# Mutating a nanobody against a bacterial ribosome-associated protein

The target, a bacterial ribosome-associated protein: MDGDVQEGRGRSARKRAAQQVEKLAQQLVDLPEKQLPDLPLPAELATELEQVRRTRGHSSRRRAVKHLAGMLRRDEELIGRIEDHLAGMSEAHWRQQARFHRLEELRDRLCDPQTVDTVIQELSGCLSGPEIKELRRLSRVAGNGDRGAARKVFRLLRDLEGELCRD

The starting nanobody, numbered sequentially along its chain: QVQLQESGGGLVQPGGSLRLSCAASGDISNYFLLGWYRQSPGKQRELVATIFILGRTKHVYSVKGRFTISRENAKNAWYLQMNSLKPEDTGVYYCHALKPGEPASWGQGTQVTVSS

In silico complex, binder last:
């Protein structure tokens, strides 16, 4: 009696684990094409992934995804490496987005006559005299409503991003 | 895109415990990565812990052994159990959810303050 229930629960747990690996396989298939070369896949799995992505027909593609999932289930260490890679891509993407928003904020403050002098003073601690002079020149023109100058301010900040004050 | 709401923050003494919860507006079983980030005063937002679609977890070194992330797909929620809290853990904690190829979903943040 208790053995039958435990066997049923064990079988259900294996089914849930298999379904989760299928979800991971589907997510790999759905990645943007430019991200695929960076996946840490052995050649056999990389070839299979590419073939799944080229498979048309709803039922044929589902069967191909399940086959890919079956290959993945055999190698828990590989699954961990794939997960770590995807997490690293997510972190890198978020960090790039945060850096982009910081540059937009700096440009907006530089293009605002009420805040520009404060921002220039803040940046003077980390940028060279010529860099500050060019930022001030472009910021003054942008502050008069010149959108071209505002774009140039952003581009200059992006070019100087490695030199911007940290901490 | 799923909407996320944190709860469980507050003021606690050093050495104390808090449990953060993230409630999602929809099904989270398809999210390969659920996580918690924090932002300390004057610092950038940093990763604290992640839990993957298959249940594997990772924690940053500074919280390892003290914090535990978990998920309940049936309740569309995940949690951060924070034990042995230190003043350095003070900050705004954000929950985070990601599918590959989609923008990350973020919560609004909940304040955690650890002070005597």

All structures and outcomes here are computed predictions, untested by experiment.

## L54F

What does L54F, in the nanobody's CDR2 loop, do to binding?

Result: It impairs predicted binding. Leu54 nestles against the target's Gln20, Val21 and Ile79, whereas with phenylalanine the nanobody cannot be placed reliably. A rigid ring probably suits this patch less well than a smaller aliphatic chain. The starting design remains the template, the best design so far.

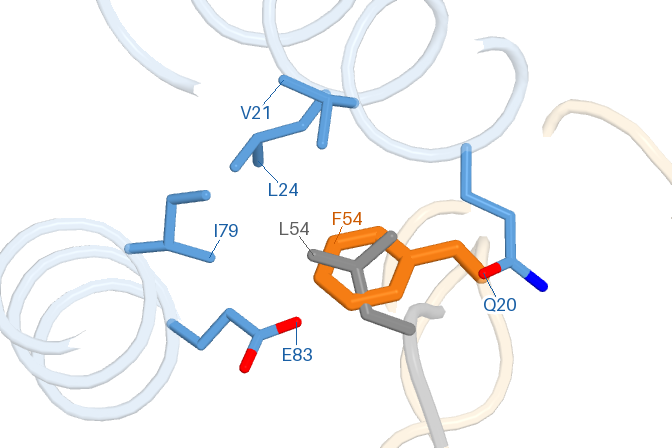
L54F beside target Gln20, Val21 and Ile79, with the old side chain gray, the new one orange and target residues blue. In every panel, a dashed line is a polar contact in that particular model; the description keeps to bonds found in a majority of the models.

## F32T/F52I/I53Y

Does F32T/F52I/I53Y strengthen, weaken or preserve binding?

Result: It greatly weakens binding, by this prediction. In the template, Phe32 meets target Leu86, Phe52 covers target Glu83 and Ala87, and Ile53 touches target Lys23 while making a backbone hydrogen bond with target Gln20. The variant yields no dependable complex, and the blame cannot be divided among its mutations.

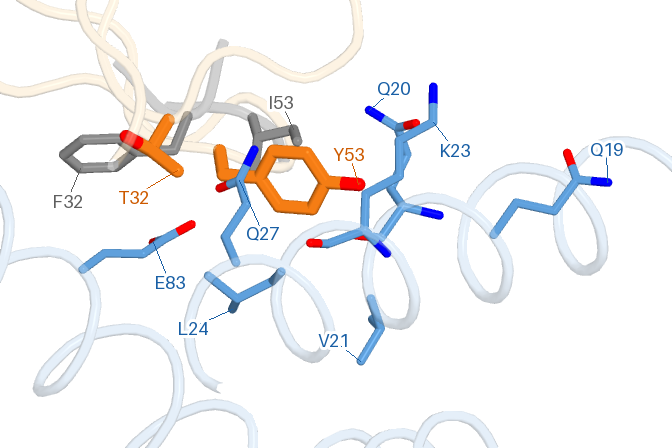
I53Y and F32T laid onto the template's pose, near target Gln20, Lys23 and Leu24.

## S29K/L98I

Which way is S29K/L98I likely to shift affinity?

Result: Neither way; predicted affinity is about the same, so the template stays. Ser29's hydrogen bond to target Lys23 gives way to a lysine that only grazes the target, and the binder's Ile53 loses its backbone hydrogen bond. Ile98 rests against target Ser90, as leucine did. The contacts do not explain why the losses cost so little.

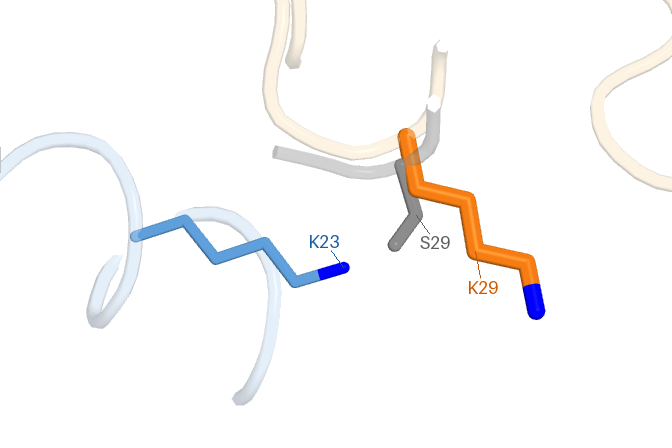
S29K next to target Lys23.

## S29W/F32M/F52M

Where does affinity move with S29W/F32M/F52M?

Result: Downward, in the prediction. Trp29 leans on target Lys23 without serine's hydrogen bond. Met32 reaches target Leu24 as well as Leu86, while Met52 keeps target Glu83 but loses Ala87. Trading flat rings for flexible chains may loosen the fit, though no mutation is isolated here.

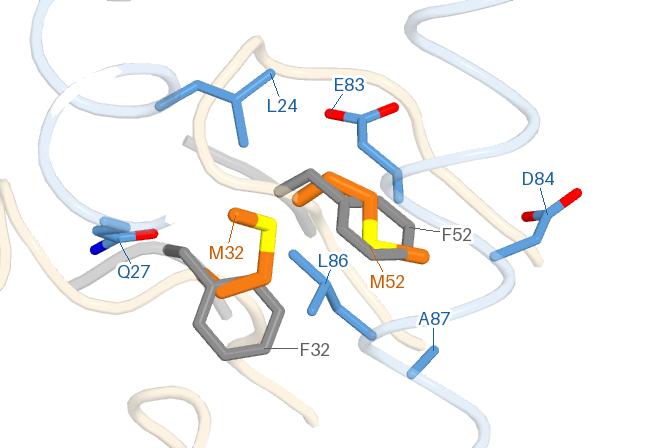
F32M and F52M among target Leu24, Glu83, Leu86 and Ala87.

## N30S/G55S/A104D

How does N30S/G55S/A104D affect binding?

Result: It enhances predicted binding, and this variant becomes the template. Ala104 had no lasting contact, but aspartate accepts a hydrogen bond from target Ser90. Ser30 retains the backbone hydrogen bond with target Gln27, and binder position 55 still has no steady partner. Phe32 also gains contact with target Leu24 and Glu83. The new hydrogen bond plausibly helps, but the credit belongs to the set.

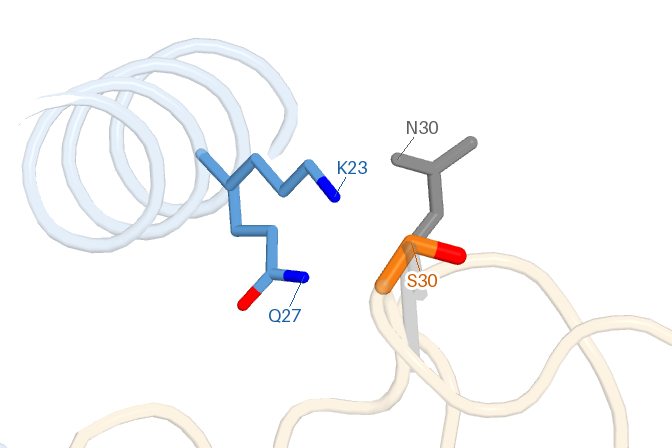
N30S beside target Lys23 and Gln27.

## I53V

Is binding strengthened, weakened or preserved by I53V?

Result: Weakened, by this computed estimate. Ile53 touches target Lys23 and forms a backbone hydrogen bond with target Gln20. The shorter valine gives up both and settles against target Leu24, apparently a poor exchange in this template.

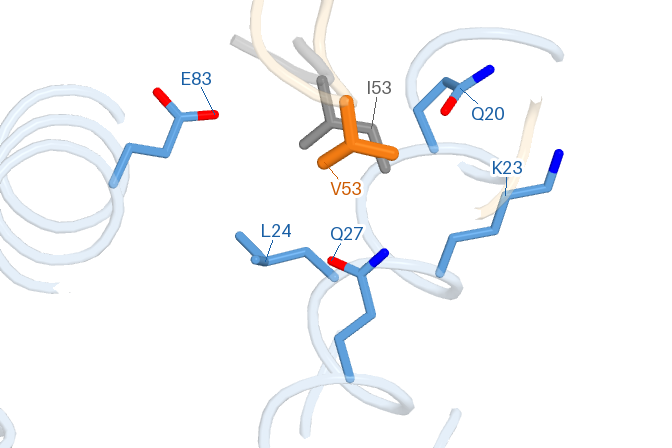
I53V near target Gln20, Lys23 and Leu24.

## F52I

In which direction should F52I shift affinity?

Result: Downward; predicted affinity drops sharply. Phe52 lies across target Glu83 and Ala87, a helical turn apart, and with isoleucine no convincing binding mode emerges. A broad ring probably covers this helix surface in a way a branched chain cannot. This mutation may also account for much of the loss with F32T/F52I/I53Y.

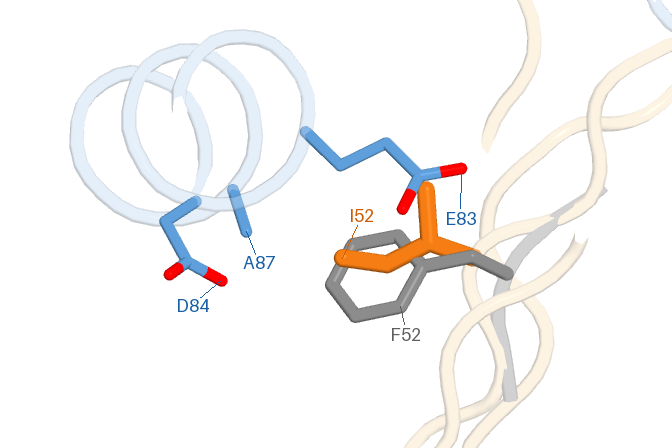
F52I laid onto the template's pose, by target Glu83, Asp84 and Ala87.

## Y31F/L54F/R56P

Which way does affinity go with Y31F/L54F/R56P?

Result: Far downward, as modelled, leaving the nanobody's placement uncertain. Tyr31 only brushes target Gln27, but Arg56 forms salt bridges with target Glu83 and Asp84 and a hydrogen bond to the backbone of target Gly80. Proline's side chain can do none of this. L54F was already unfavorable alone, so both mutations may contribute.

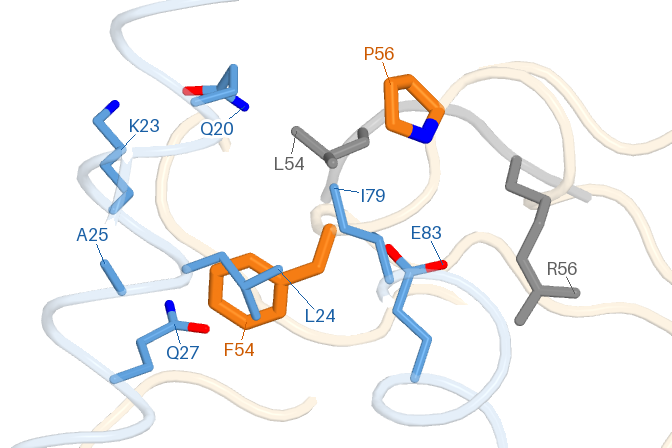
L54F and R56P laid onto the template's pose, with target Gln20, Leu24, Ile79 and Glu83.

## L33A/P100A

What happens to binding with L33A/P100A?

Result: Predicted binding improves, and both mutations join the template. Ala33 gives up leucine's contact with target Ala87. In CDR3, Ala100 touches target Gln27 and Leu31, where proline reached only Gln27. Removing proline's ring may let the loop settle more comfortably, although neither mutation is tested alone.

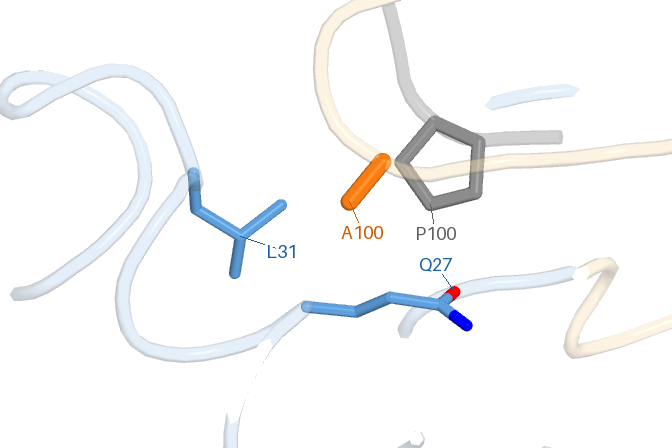
P100A beside target Gln27 and Leu31.

## S29D/F32L/L54F

Would S29D/F32L/L54F strengthen, weaken or preserve binding?

Result: It weakens binding substantially, by this prediction. Asp29 turns the hydrogen bond with target Lys23 into a salt bridge. Leu32 keeps target Leu86 and swaps Gln27 for Glu83. Phe54 adds target Leu24 to leucine's contacts, while the binder's Ile53 loses it. These contacts look reasonable and do not explain the drop, though it agrees with the earlier L54F results.

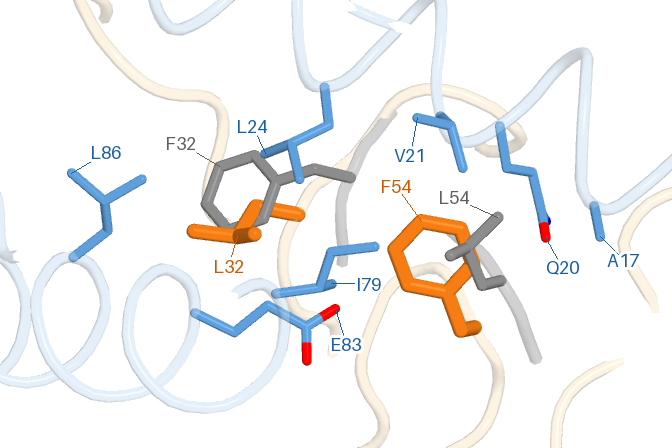
L54F and F32L among target Val21, Leu24, Ile79 and Leu86.

## S30V/R56M/A100H

What shift in affinity should we expect from S30V/R56M/A100H?

Result: A steep predicted drop, with no trustworthy bound structure. Methionine lacks the charge that pairs Arg56 with target Glu83 and Asp84, and histidine may crowd Ala100's place against target Gln27 and Leu31. Valine could also disturb Ser30's backbone hydrogen bond with target Gln27. These effects cannot be separated.

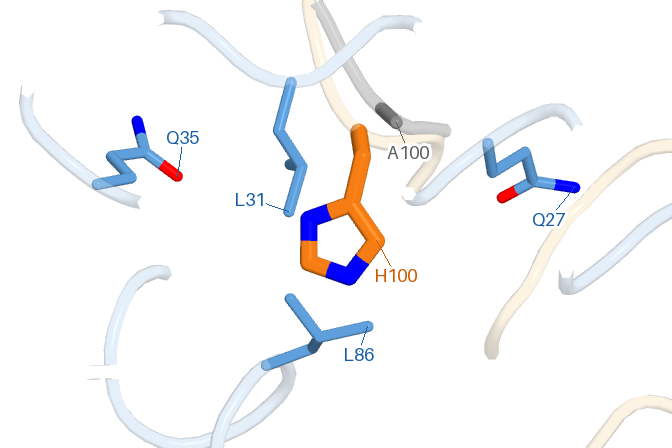
A100H laid onto the template's pose, near target Gln27, Leu31 and Leu86.

## R56Q/K99N

In which direction does R56Q/K99N move affinity?

Result: Strongly downward, in the prediction, and the variant finds no clear seat on the target. Lys99 only skims target Gln27, so losing Arg56's salt bridges is the likelier cause: glutamine can donate hydrogen bonds but is neutral. Both mutations remove a positive charge, however, and either could matter.

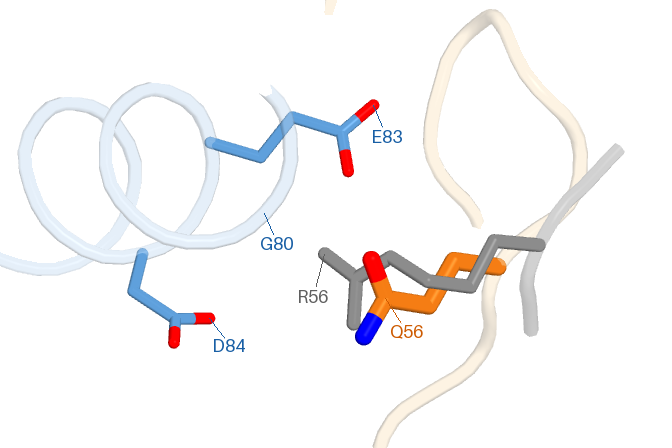
R56Q facing target Gly80, Glu83 and Asp84.

## I53V on the L33A/P100A template

What does I53V do to binding now that the template carries L33A/P100A?

Result: It enhances predicted binding and is carried forward. Here Ile53 touches target Gln20, Lys23 and Leu24, with a backbone hydrogen bond to Gln20. Valine stays against Gln20, but its backbone hydrogen bond goes to target Glu83. That bond was absent when the same mutation hurt earlier, suggesting that the alanines change how CDR2 can sit. A rejected mutation can deserve another try in a new background.

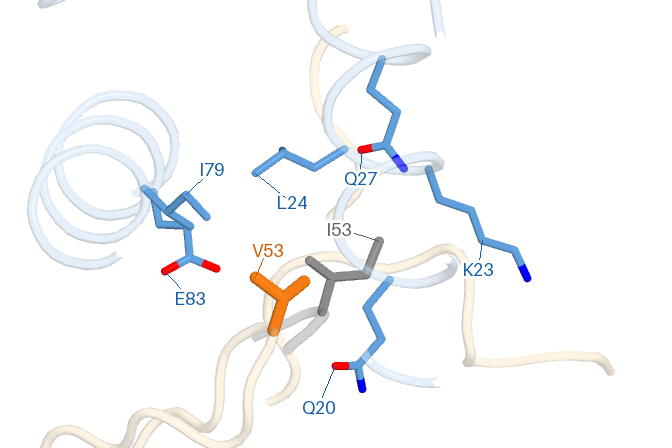
I53V with target Gln20, Lys23, Leu24 and Glu83.

## S29R/F52I/R56S

Does S29R/F52I/R56S leave binding stronger, weaker or the same?

Result: Much weaker, by this computed estimate, with no credible docking. The variant removes Phe52's ring from target Glu83 and Arg56's charge from target Glu83 and Asp84. It also replaces Ser29, which hydrogen-bonds to target Lys23, with a potentially repulsive arginine. F52I alone was very costly in an earlier template.

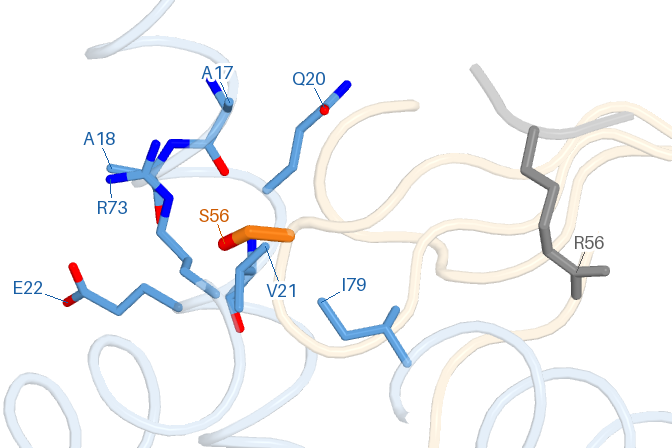
R56S laid onto the template's pose, with target Ala17, Gln20, Val21 and Ile79.

## F32M

Which way is F32M expected to shift affinity?

Result: Downward; predicted affinity falls a long way. Methionine keeps Phe32's contacts with target Leu24, Glu83 and Leu86 and adds Gln27. Elsewhere, though, binder Asp27 loses its salt bridge to target Lys23, and binder Ala100 leaves target Leu86. The rigid ring may brace the surrounding loops as well as touch the target.

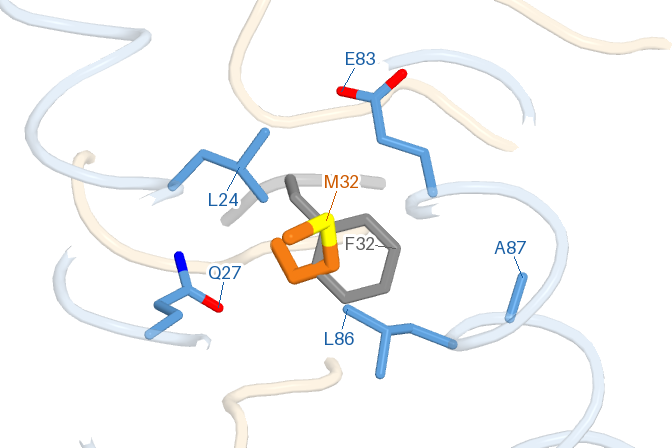
F32M among target Leu24, Gln27, Glu83 and Leu86.

## V53L/L98Q

Where does V53L/L98Q take affinity?

Result: Downward, as modelled. Leu53 keeps valine's contacts and adds target Leu24, while Gln98 holds target Ala87 but loses Ser90. The nanobody shifts: its Phe32 trades target Leu24 for Ala87, and its Leu47 and Lys58 replace Tyr37 and Arg45 against target Trp94. This arrangement seems less favorable, and either mutation could cause it.

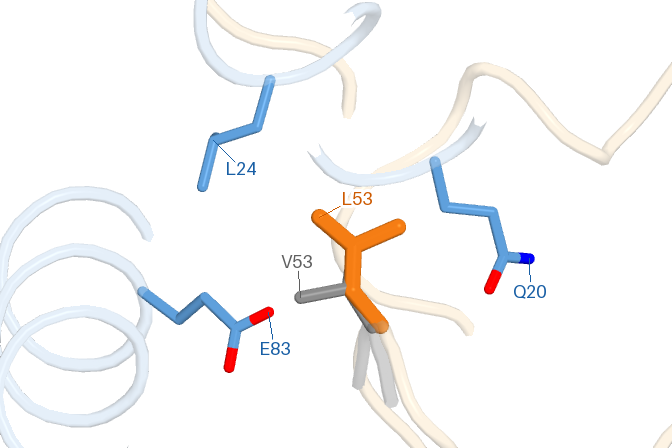
V53L near target Gln20, Leu24 and Glu83, with the template laid onto the new pose.

## F52Q/K58I

What effect does F52Q/K58I have on binding?

Result: It severely impairs predicted binding, and no well-defined complex forms. Phe52's ring against target Glu83 is gone, as is the charge pairing Lys58 with target Asp84. Given the F52I result, losing the ring might suffice, so the importance of Lys58 remains uncertain.

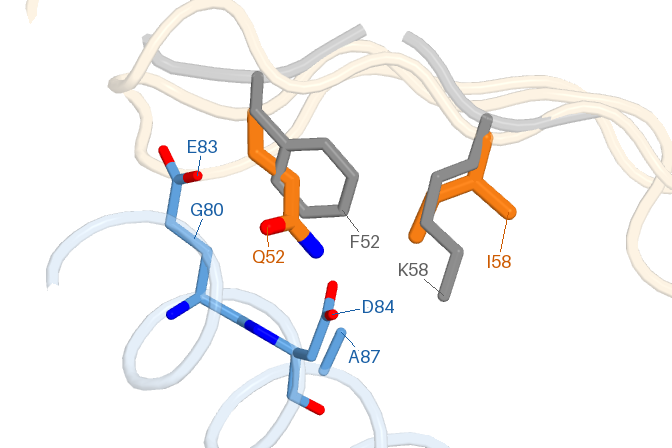
F52Q and K58I laid onto the template's pose, by target Glu83, Asp84 and Ala87.

## N30S/L33A/I53V/G55S/P100A/A104D

The best design combines these mutations and has a confidently modelled interface. It is predicted to bind far better than the start: QVQLQESGGGLVQPGGSLRLSCAASGDISSYFALGWYRQSPGKQRELVATIFVLSRTKHVYSVKGRFTISRENAKNAWYLQMNSLKPEDTGVYYCHALKAGEPDSWGQGTQVTVSS

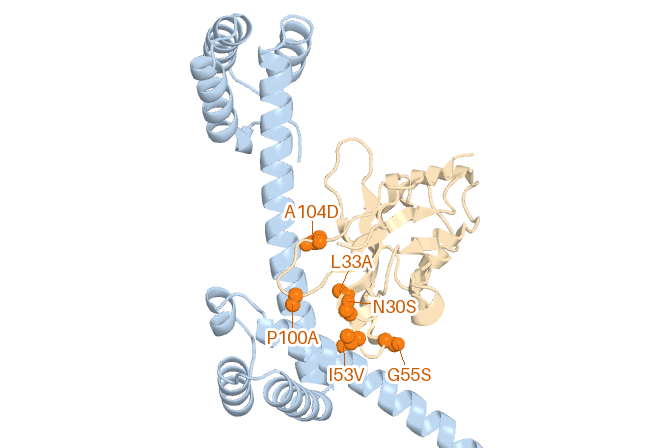
The final complex, with the target pale blue, the nanobody pale orange and the mutated side chains as orange spheres.

## What this target wants from a binder

The predictions favor phenylalanine at binder positions 32 and 52, lying against the target's helices around Leu24, Glu83 and Leu86. They also favor positive charge facing target Glu83 and Asp84, supplied by Arg56 and Lys58, although these were only replaced alongside other mutations.

Modest aliphatic side chains suit the binder nearby: leucine at 54, alanines at 33 and 100 as a pair, and valine at 53 once that pair is present. Among the polar contacts, binder Asp27 and Ser29 engage target Lys23, Ser30 meets target Gln27, and Asp104 reaches target Ser90. The framework's Tyr37, Arg45 and Trp106, never mutated here, gather around target Trp94.

The predictions argue against flexible or branched replacements for the rings at 32 and 52, phenylalanine at 54, a neutral residue at 56, and mutations that shift the framework around target Trp94.